Mutations in a nanobody against a Mur ligase C-terminal domain-containing protein

Target, a Mur ligase C-terminal domain-containing protein from Acidobacteriota: MFRLAHPPGMHNVCNAAAAAAVALYLNVPADLIREGLAKFAGVGRRFDIKGVVNDITVVDDYGHHPAEIRATLEAARGCKFNRLLVLFQPHRYTRTQHLWDEFCRAFNQADILVLLDIYAASEAPIPGVTSEALARAIRDAGHKNVHYFRSMQEGIEFLLKQARPGDAILTIGAGNISRASNEFMVLLGTEHPTPHAHS

Starting nanobody, numbered sequentially along the chain: EVQLLESGGGLVQPGGSLRLSCAASGRTDSINFSAWFRQAPGKERELVSEIDIFGKTFYADSVKGRFTISRDNSKNTLYLQMNSLKPEDTAVYYCNAEVDIDGEDNNYWGQGTLVTVSS

Computed backbone of the complex, before any changes:
């Protein structure tokens, strides 16, 4: 599945994203929107809108190659969200190593990027191939708002604090990162900051 | 909940070919990635090739152009066609399936099939 496929394929992704925005404006239930988008954007874990809470949209995407990530962010940009807040989990050390330079350029359209540890998928770690190193490389390539957290929970909490009405939060990856999209739906719905630190 | 059984290994001369098969059973509808790994004597297990649920493939640089991964979903079988084999391809080859279950790292492995490339 490639972004450089037939123009109707790219137009379909943009149309689905636009249709979702209009349906949300008309207060259509999120489940019905997801079913419509699956029909346009393909089956399953491609641009899967989990829902909207307090005018913040949560999207889950299976993207694990740089070209897929760029296509997802391009589609999200077409939806006219104020900002794109991305939580990314790389999948496999060898993929991360071999596509390193492409990953450094894959997130230009993300307003905030949070990287989590590489999902090993039973691979041994490769020296120098870490999400922390990748975050530094992405910053060195010019992205001004890149963060790394070892804990998924810390990454979730960081983005919850950053998110504002009109934003989209995108969880991207082929590992267990889809858990984070479910957590965002729950935590945004509770509207609950942690107790103030001096309390 | 996924069982994997490899076959097709053996002894082959340099330049020869082998086709590995991996039959999957159980909850095969939950598989996100199917892959071949290998482990040479005294070395760490390494990814050789993978194929995802959308058919997107990946190959280690050492095997690109020589190996082809493919999948027959009607038979729940993963294949690795290995051409132009070299002595450095000698290893135990393992089939691997990764499932997408929330909150768990679920990878299933076969028992391995030995490939020996020697004159």
């Amino acid at each position: 599945m490639f972004r450089l496929a037939h123009p109707p394929g790219m137009h379909n992704v943009c149309n689905a994203a636009a249709a979702a925005a209009v349906a949300l404006y008309l207060n259509v239930p999120a489940d019905l929107i997801r079913e419509g988008l699956a029909k346009f954007a393909g089956v399953g874990r491609r641009f899967d809108i989990k829902g909207v809470v307090n005018d913040i949209t949560v999207v889950d995407d299976y993207g694990h190659h740089p070209a897929e990530i760029r296509a997802t962010l391009e589609a999200a940009r077409g939806c006219k969200f104020n900002r794109l807040l991305v939580l990314f989990q790389p999948h496999r050390y060898t993929r991360t190593q071999h596509l390193w330079d492409e990953f450094c350029r894959a997130f230009n359209q993300a307003d905030i990027l949070v990287l989590l540890d590489i999902y090993a998928a039973s691979e041994a770690p490769i020296p120098g191939v870490t999400s922390e190193a990748l975050a530094r490389a992405i910053r060195d390539a010019g992205h001004k708002n890149v963060h790394y957290f070892r804990s998924m929970q810390e990454g979730i909490e960081f983005l919850l604090k950053q998110a504002r009405p009109g934003d989209a939060i995108l969880t991207i990856g082929a590992g267990n990162i889809s858990r984070a999209s479910n957590e965002f739906m729950v935590l945004l719905g509770t509207e609950h900051p942690t107790p103030h630190a001096h309390s | 909940e996924v069982q994997l059984l490899e076959s097709g290994g053996g002894l082959v001369q340099p330049g020869g070919s082998l086709r590995l098969s991996c039959a999957a059973s159980g909850r095969t509808d939950s598989i996100n990635f199917s892959a071949w790994f290998r482990q040479a004597p005294g070395k760490e297990r390494e990814l050789v090739s993978e194929i995802d649920i959308f058919g997107k493939t990946f190959y280690a640089d050492s095997v690109k152009g020589r190996f082809t991964i493919s999948r027959d979903n009607s038979k729940n079988t993963l294949y690795l066609q290995m051409n132009s084999l070299k002595p450095e391809d000698t290893a135990v080859y393992y089939c691997n399936a990764e499932v997408d279950i929330d909150g768990e790292d679920n990878n299933y492995w076969g028992q391995g099939t030995l490939v020996t490339v020697s004159s």

All structures and effects on binding described here come from a structure prediction model, not from laboratory measurement.

Design 1. For F58Y+G103H, predicted affinity holds steady relative to the starting nanobody, which remains the baseline. In CDR2, Phe58 lies against the target's His98, whereas tyrosine lies against His65, trading one histidine neighbour for another. CDR3 position 103 only grazes the target's Arg179 as either glycine or histidine.

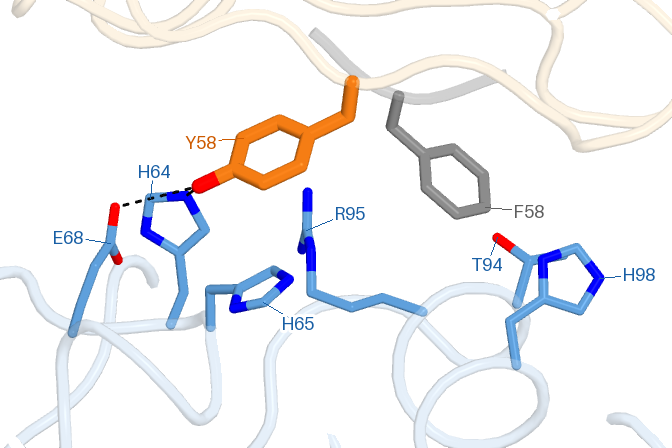
F58Y near target His65 and His98, with the old side chain in gray, the new one in orange and target residues in blue. Only one of the repeated predictions is pictured each time, with dashes for its possible hydrogen bonds; only those that persist from model to model count as bonds in the text.

Design 2. In F54R+D102N, modelled recognition of the target is intact, and the baseline stands. CDR2's Phe54 rests on the target's Arg46 and Tyr62. Arginine keeps the Tyr62 contact and forms a salt bridge with target Glu68, but its positive charge near Arg46 may cancel the gain. CDR3 position 102 stays at the fringe of target Arg179.

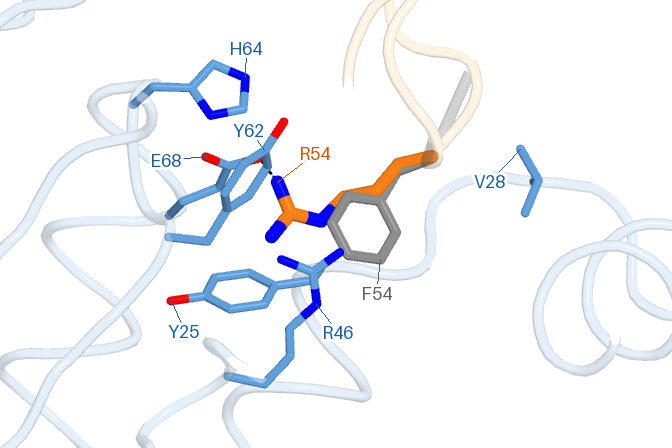
F54R near target Arg46, Tyr62 and Glu68, with the old binder laid onto the new pose.

Design 3. N32E+N96S is predicted to be detrimental and is dropped. In the baseline, CDR1's Asn32 lies against the target's Tyr62 and shares a backbone hydrogen bond with it, while CDR3's Asn96 brushes target Arg92. The model cannot place the variant reliably, so contacts do not show which mutation is responsible.

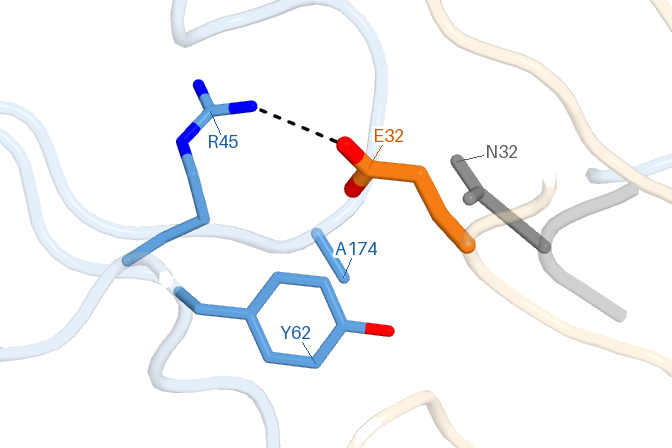
N32E near target Arg45, Tyr62 and Ala174.

Design 4. Carrying K56R+D100N, the nanobody is predicted to bind better and becomes the baseline. CDR2's Lys56 has no consistent partner, but arginine lies along the target's His65 and Glu68, forming a salt bridge with the latter. Its broad guanidinium group plausibly suits both ring and carboxylate. In CDR3, Asn100 gives up the aspartate's salt bridge to target Arg45 and only skims Ala174 and Gly175. The contacts point to Arg56, although neither mutation is tested alone.

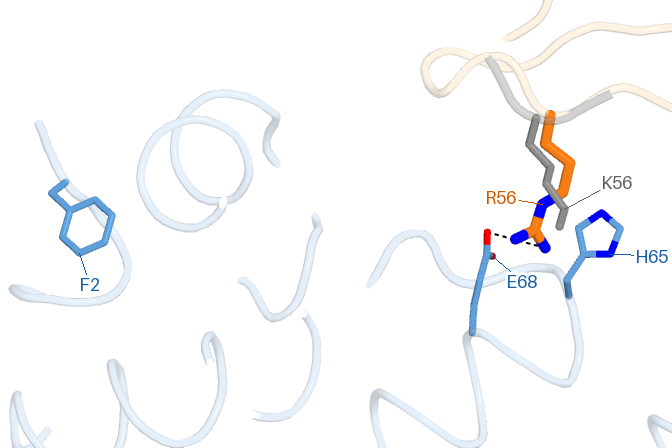
K56R near target Phe2, His65 and Glu68.

Design 5. According to the model, F33Y+G103R+N107S severely compromises binding, and it is discarded. CDR1's Phe33 nestles among the target's Tyr62, His64, His91 and Ala174; tyrosine contacts Arg92 instead, and the nanobody shifts. Its hydroxyl may fit poorly in that pocket. Arg103 reaches target Arg45 and Asp48 but approaches the like-charged Lys50, and CDR3's Ser107 loses the asparagine's hydrogen bond to target Ser122. Any of these changes could contribute.

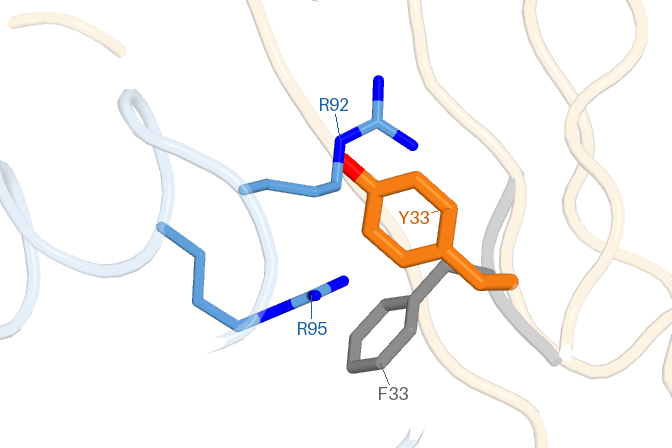
F33Y near target Arg92 and Arg95, with the old binder laid onto the new pose.

Design 6. D52T+N107L is expected to weaken the complex greatly and is not kept. The baseline's Asp52, in CDR2, hydrogen-bonds to the target's His64, and its Asn107 to target Ser122. Threonine lacks the carboxylate, and a leucine side chain cannot hydrogen-bond. Either loss could matter, but the variant has no dependable pose in which to check.

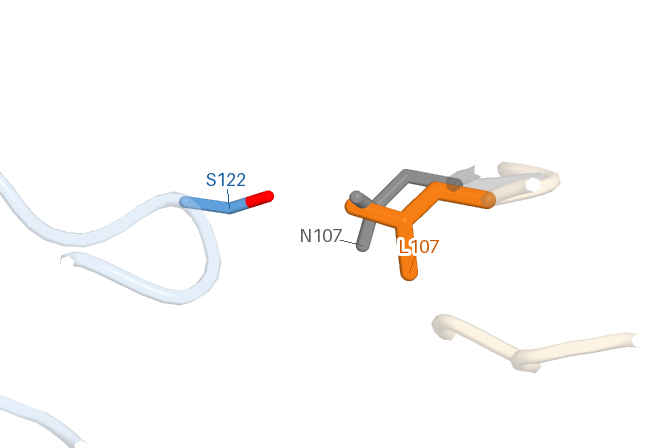
N107L near target Ser122, with the variant laid onto the earlier design's pose.

Design 7. For I53E+F58D+E104Y, predicted affinity improves markedly, and this design becomes the baseline. CDR2 position 53 exchanges packing against the target's Tyr62 for a salt bridge with Arg46. Asp58 hydrogen-bonds to target His98, which phenylalanine only rests against, along with Thr94. CDR3 position 104, previously without a partner, now grazes target Arg179. The new polar pairings may outweigh lost Tyr62 contacts, including those from the binder's Asn32 and Phe54, but the three mutations share the credit.

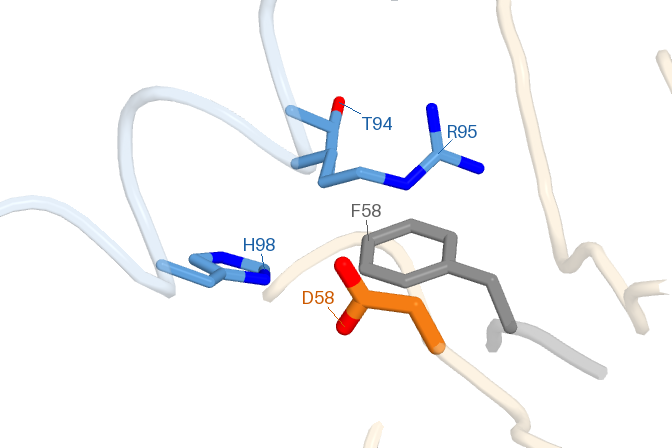
F58D near target Thr94, Arg95 and His98.

Design 8. In F54L+G103N+Y104A, predicted recognition is about the same, so the baseline stays. Leu54 keeps the phenylalanine's contact with target Leu26 but not with Arg46. Asn103 lacks the glycine's backbone hydrogen bond to target Ser178, and Ala104 no longer reaches Arg179. These contacts seem dispensable, suggesting that Tyr104 is not the main source of the preceding gain.

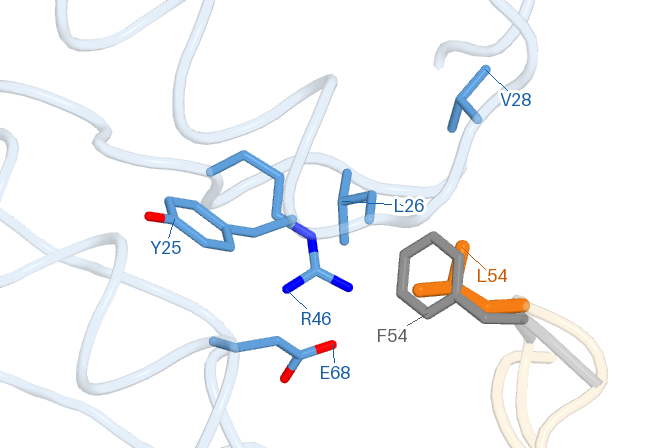
F54L near target Leu26, Val28 and Arg46.

Design 9. F33Y+N96R is predicted to be strongly detrimental and is rejected. Phe33, seated against the target's His64, His91 and Ala174, again gains a hydroxyl, while position 96 gains a positive charge near target Arg92. Poor pocket fit and repulsion are both plausible, but no reliable pose emerges to distinguish them.

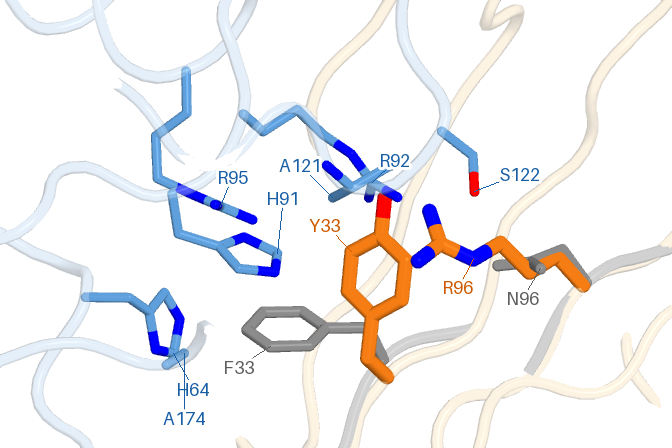
F33Y+N96R near target His64, His91, Arg92 and Ala174, with the variant laid onto the earlier design's pose.

Design 10. Carrying D52G+F54P, the nanobody is predicted to bind far worse, and the baseline is retained. Gly52 loses the hydrogen bond and packing with target His64, and Pro54 leaves Leu26 and only brushes Arg46. The binder's Glu53 and Asp58 also lose their bonds to target Arg46 and His98. Asp52 may hold CDR2 in place, although a flexible glycine and a rigid proline could also distort the loop.

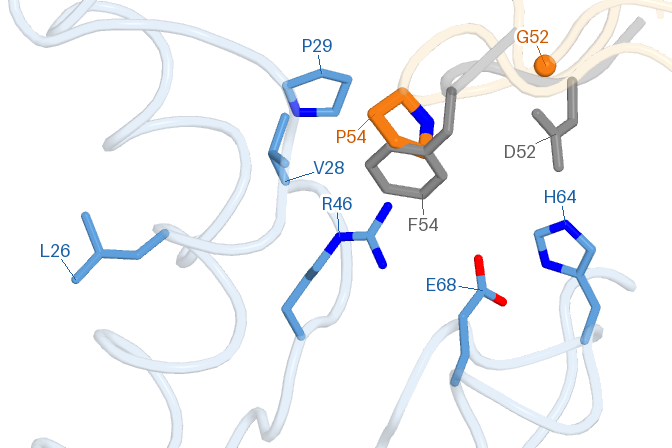
D52G+F54P near target Leu26, Arg46, His64 and Glu68.

Design 11. In the model, N32M+D105A appears to boost binding, and it becomes the baseline. Asn32 by now has no stable contact, whereas methionine's long, nonpolar side chain lies against the target's Tyr62. In CDR3, Ala105 gives up the aspartate's hydrogen bond to target Tyr119 but sits against both Tyr119 and Gly175. Better nonpolar packing at either site could explain the gain.

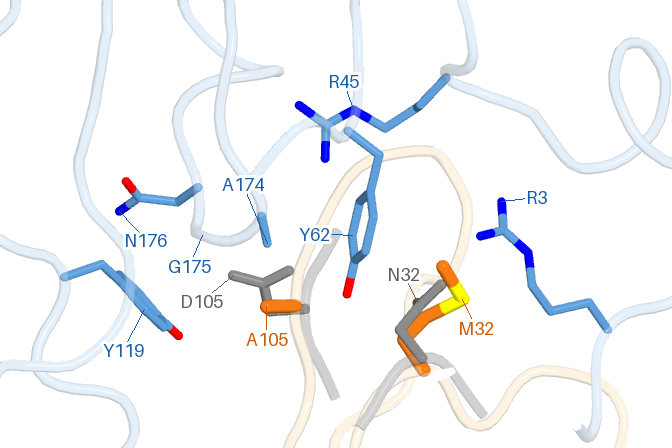
N32M+D105A near target Tyr62, Tyr119 and Gly175.

Design 12. F54R+N107Q is expected to leave the complex about as stable and is not adopted. Position 54 only skirts the target's Arg46 and Glu68 with either side chain. Gln107 hydrogen-bonds to target Ser122 and contacts Ala121, where asparagine now makes only glancing contact, yet this closer fit brings no evident benefit.

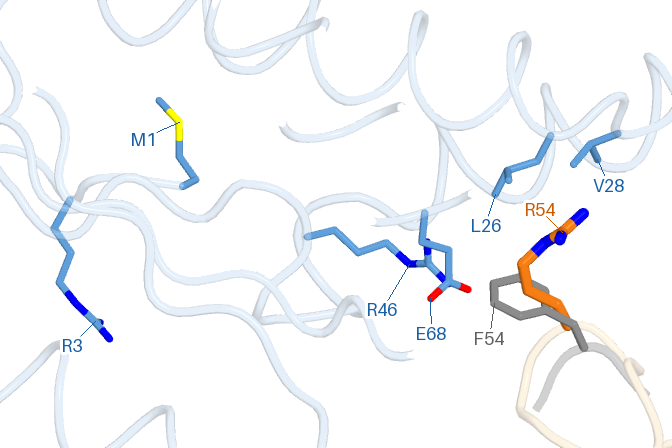
F54R near target Val28, Arg46 and Glu68.

Design 13. For D29S+F54R+N107Q, predicted affinity again holds steady, leaving the baseline in place. Gln107 repeats its contacts with target Ala121 and Ser122, while Arg54 now rests on Leu26. CDR1 position 29 has no regular partner as aspartate or serine, and comparison with design 12 suggests that D29S matters little.

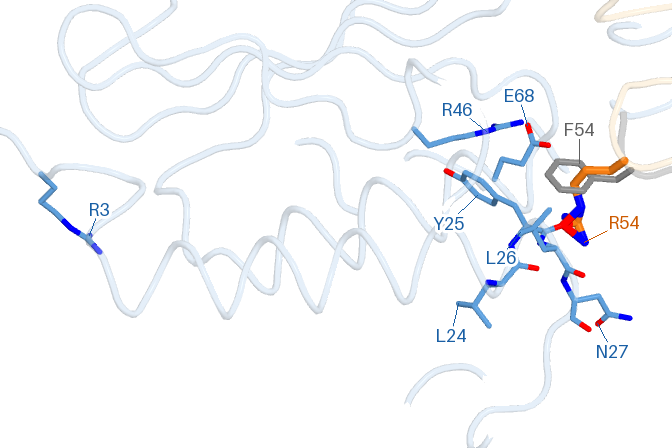
F54R near target Leu26, Arg46 and Glu68.

Design 14. In F33N+Y104M, predicted recognition is far poorer, and the design is dropped. Phe33 contacts the target's Tyr62, His64, His91, Arg95 and Ala174, while the smaller, polar asparagine merely brushes Arg95. The nanobody shifts, and position 104 moves from target Arg179 to Tyr119, Gly175 and Asn176. Because position 104 accepts alanine in design 8, the emptied pocket is the likelier cause.

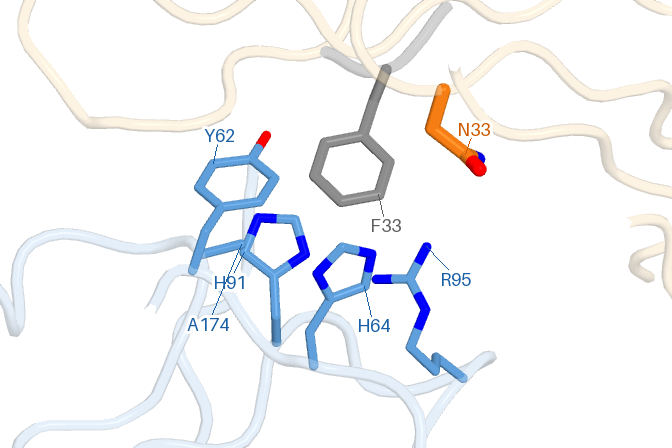
F33N near target Tyr62, His64, His91, Arg95 and Ala174.

Design 15. S30F+E50W is predicted to be highly detrimental and is not carried forward. CDR1's Ser30 has no consistent target contact, but CDR2's Glu50 forms salt bridges with the target's Arg92 and Arg95. Bulky, uncharged tryptophan cannot replace that pairing, making it the more likely culprit, although the variant's pose is too uncertain to confirm this.

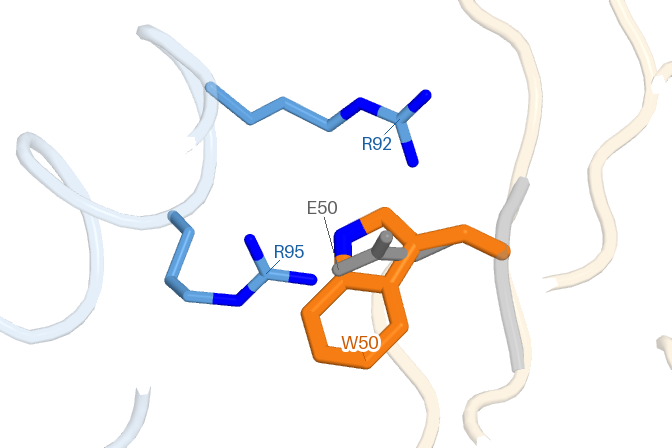
E50W near target Arg92 and Arg95, with the variant laid onto the earlier design's pose.

Design 16. Carrying E53I+F54Y, the nanobody is predicted to bind like the baseline, which is kept. Restoring Ile53 removes the salt bridge to target Arg46, but also the like-charge approach to Glu68, and adds packing against Lys39. Tyr54 settles against target Phe40 and Glu68, closer in than phenylalanine. Either the new packing compensates or the salt bridge is worth little here.

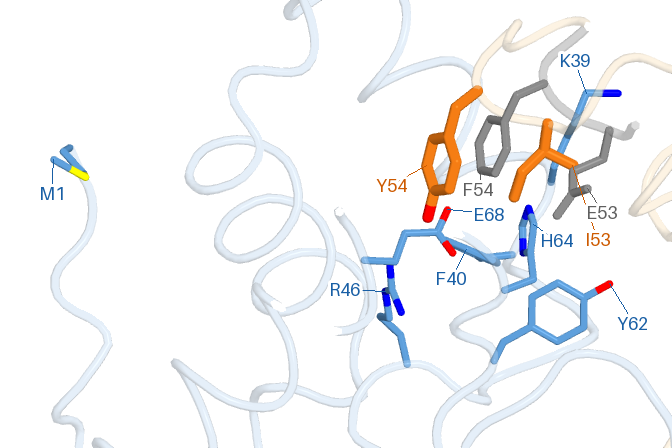
E53I+F54Y near target Lys39, Phe40, Arg46 and Glu68.

Design 17. By prediction, S34E+Y104F appears to be neutral, so the baseline is unchanged. Phe104 lies against the target's Arg179 just as tyrosine does, suggesting that the hydroxyl is unnecessary. CDR1's Glu34 forms a salt bridge with target Lys39 where serine has no partner, without a discernible advantage.

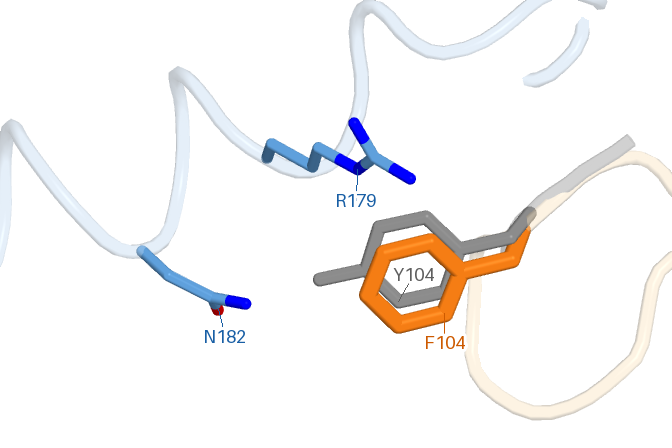
Y104F near target Arg179 and Asn182.

Design 18. E53D+N100Y is expected to leave the strength of the complex essentially unchanged and is not adopted. Asp53 preserves the salt bridge to target Arg46, remains near Glu68 and adds contact with Phe40. Position 100 leaves target Tyr62 to lie against Val43 and Arg45, hydrogen-bonding to the latter. The binder's Ala105 meanwhile loses its hold on target Tyr119 and Gly175, which may offset these additions.

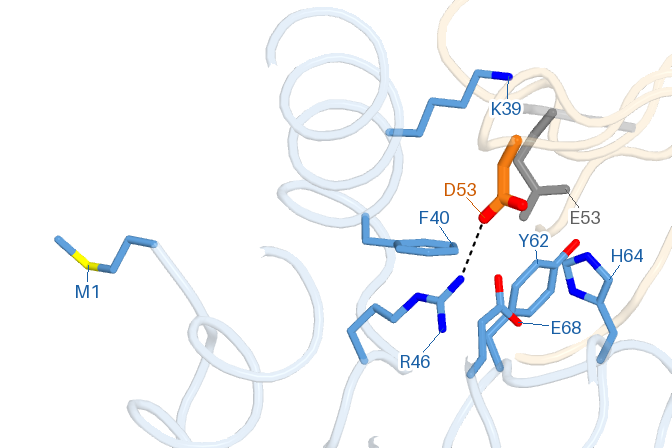
E53D near target Phe40, Arg46 and Glu68.

The best design overall is design 11, which carries N32M+I53E+K56R+F58D+D100N+E104Y+D105A. It has a confidently modelled interface and is predicted to bind far better than the starting nanobody.

Final sequence: EVQLLESGGGLVQPGGSLRLSCAASGRTDSIMFSAWFRQAPGKERELVSEIDEFGRTDYADSVKGRFTISRDNSKNTLYLQMNSLKPEDTAVYYCNAEVNIDGYANNYWGQGTLVTVSS

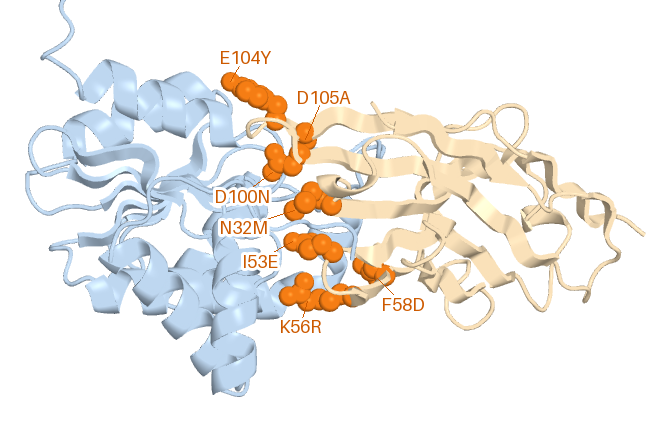
The final complex, with the target in pale blue, the binder in pale orange and side chains that differ from the start as orange spheres.

The predictions favor keeping a core of binder residues: Phe33 in the pocket around target Tyr62, His64, His91 and Ala174, Glu50 against Arg92 and Arg95, and Asp52 hydrogen-bonded to His64. Every design that alters one of these fares far worse, although always alongside other mutations. The binder's Glu98, which hydrogen-bonds to target His91, and its framework residues Phe37, Leu47 and Trp109 also line the interface but are untested.

Around that core, the predicted gains come with arginine at binder position 56 for target His65 and Glu68, a small acid at 58 for His98, and nonpolar side chains at 32 and 105 for Tyr62 and Tyr119. An acid at 53 suits target Arg46 but appears replaceable. Binder positions 54, 100 and 104 accept varied side chains, and extra contacts at 34 or 107 bring no predicted gain.

The predictions argue against adding a hydroxyl to Phe33 or removing its ring, and against losing the acids at 50 and 52. Glutamate at 32, replacements for Asn96, proline at 54, arginine at 103, and serine or leucine at 107 also warrant caution, though each appears only with other suspect mutations.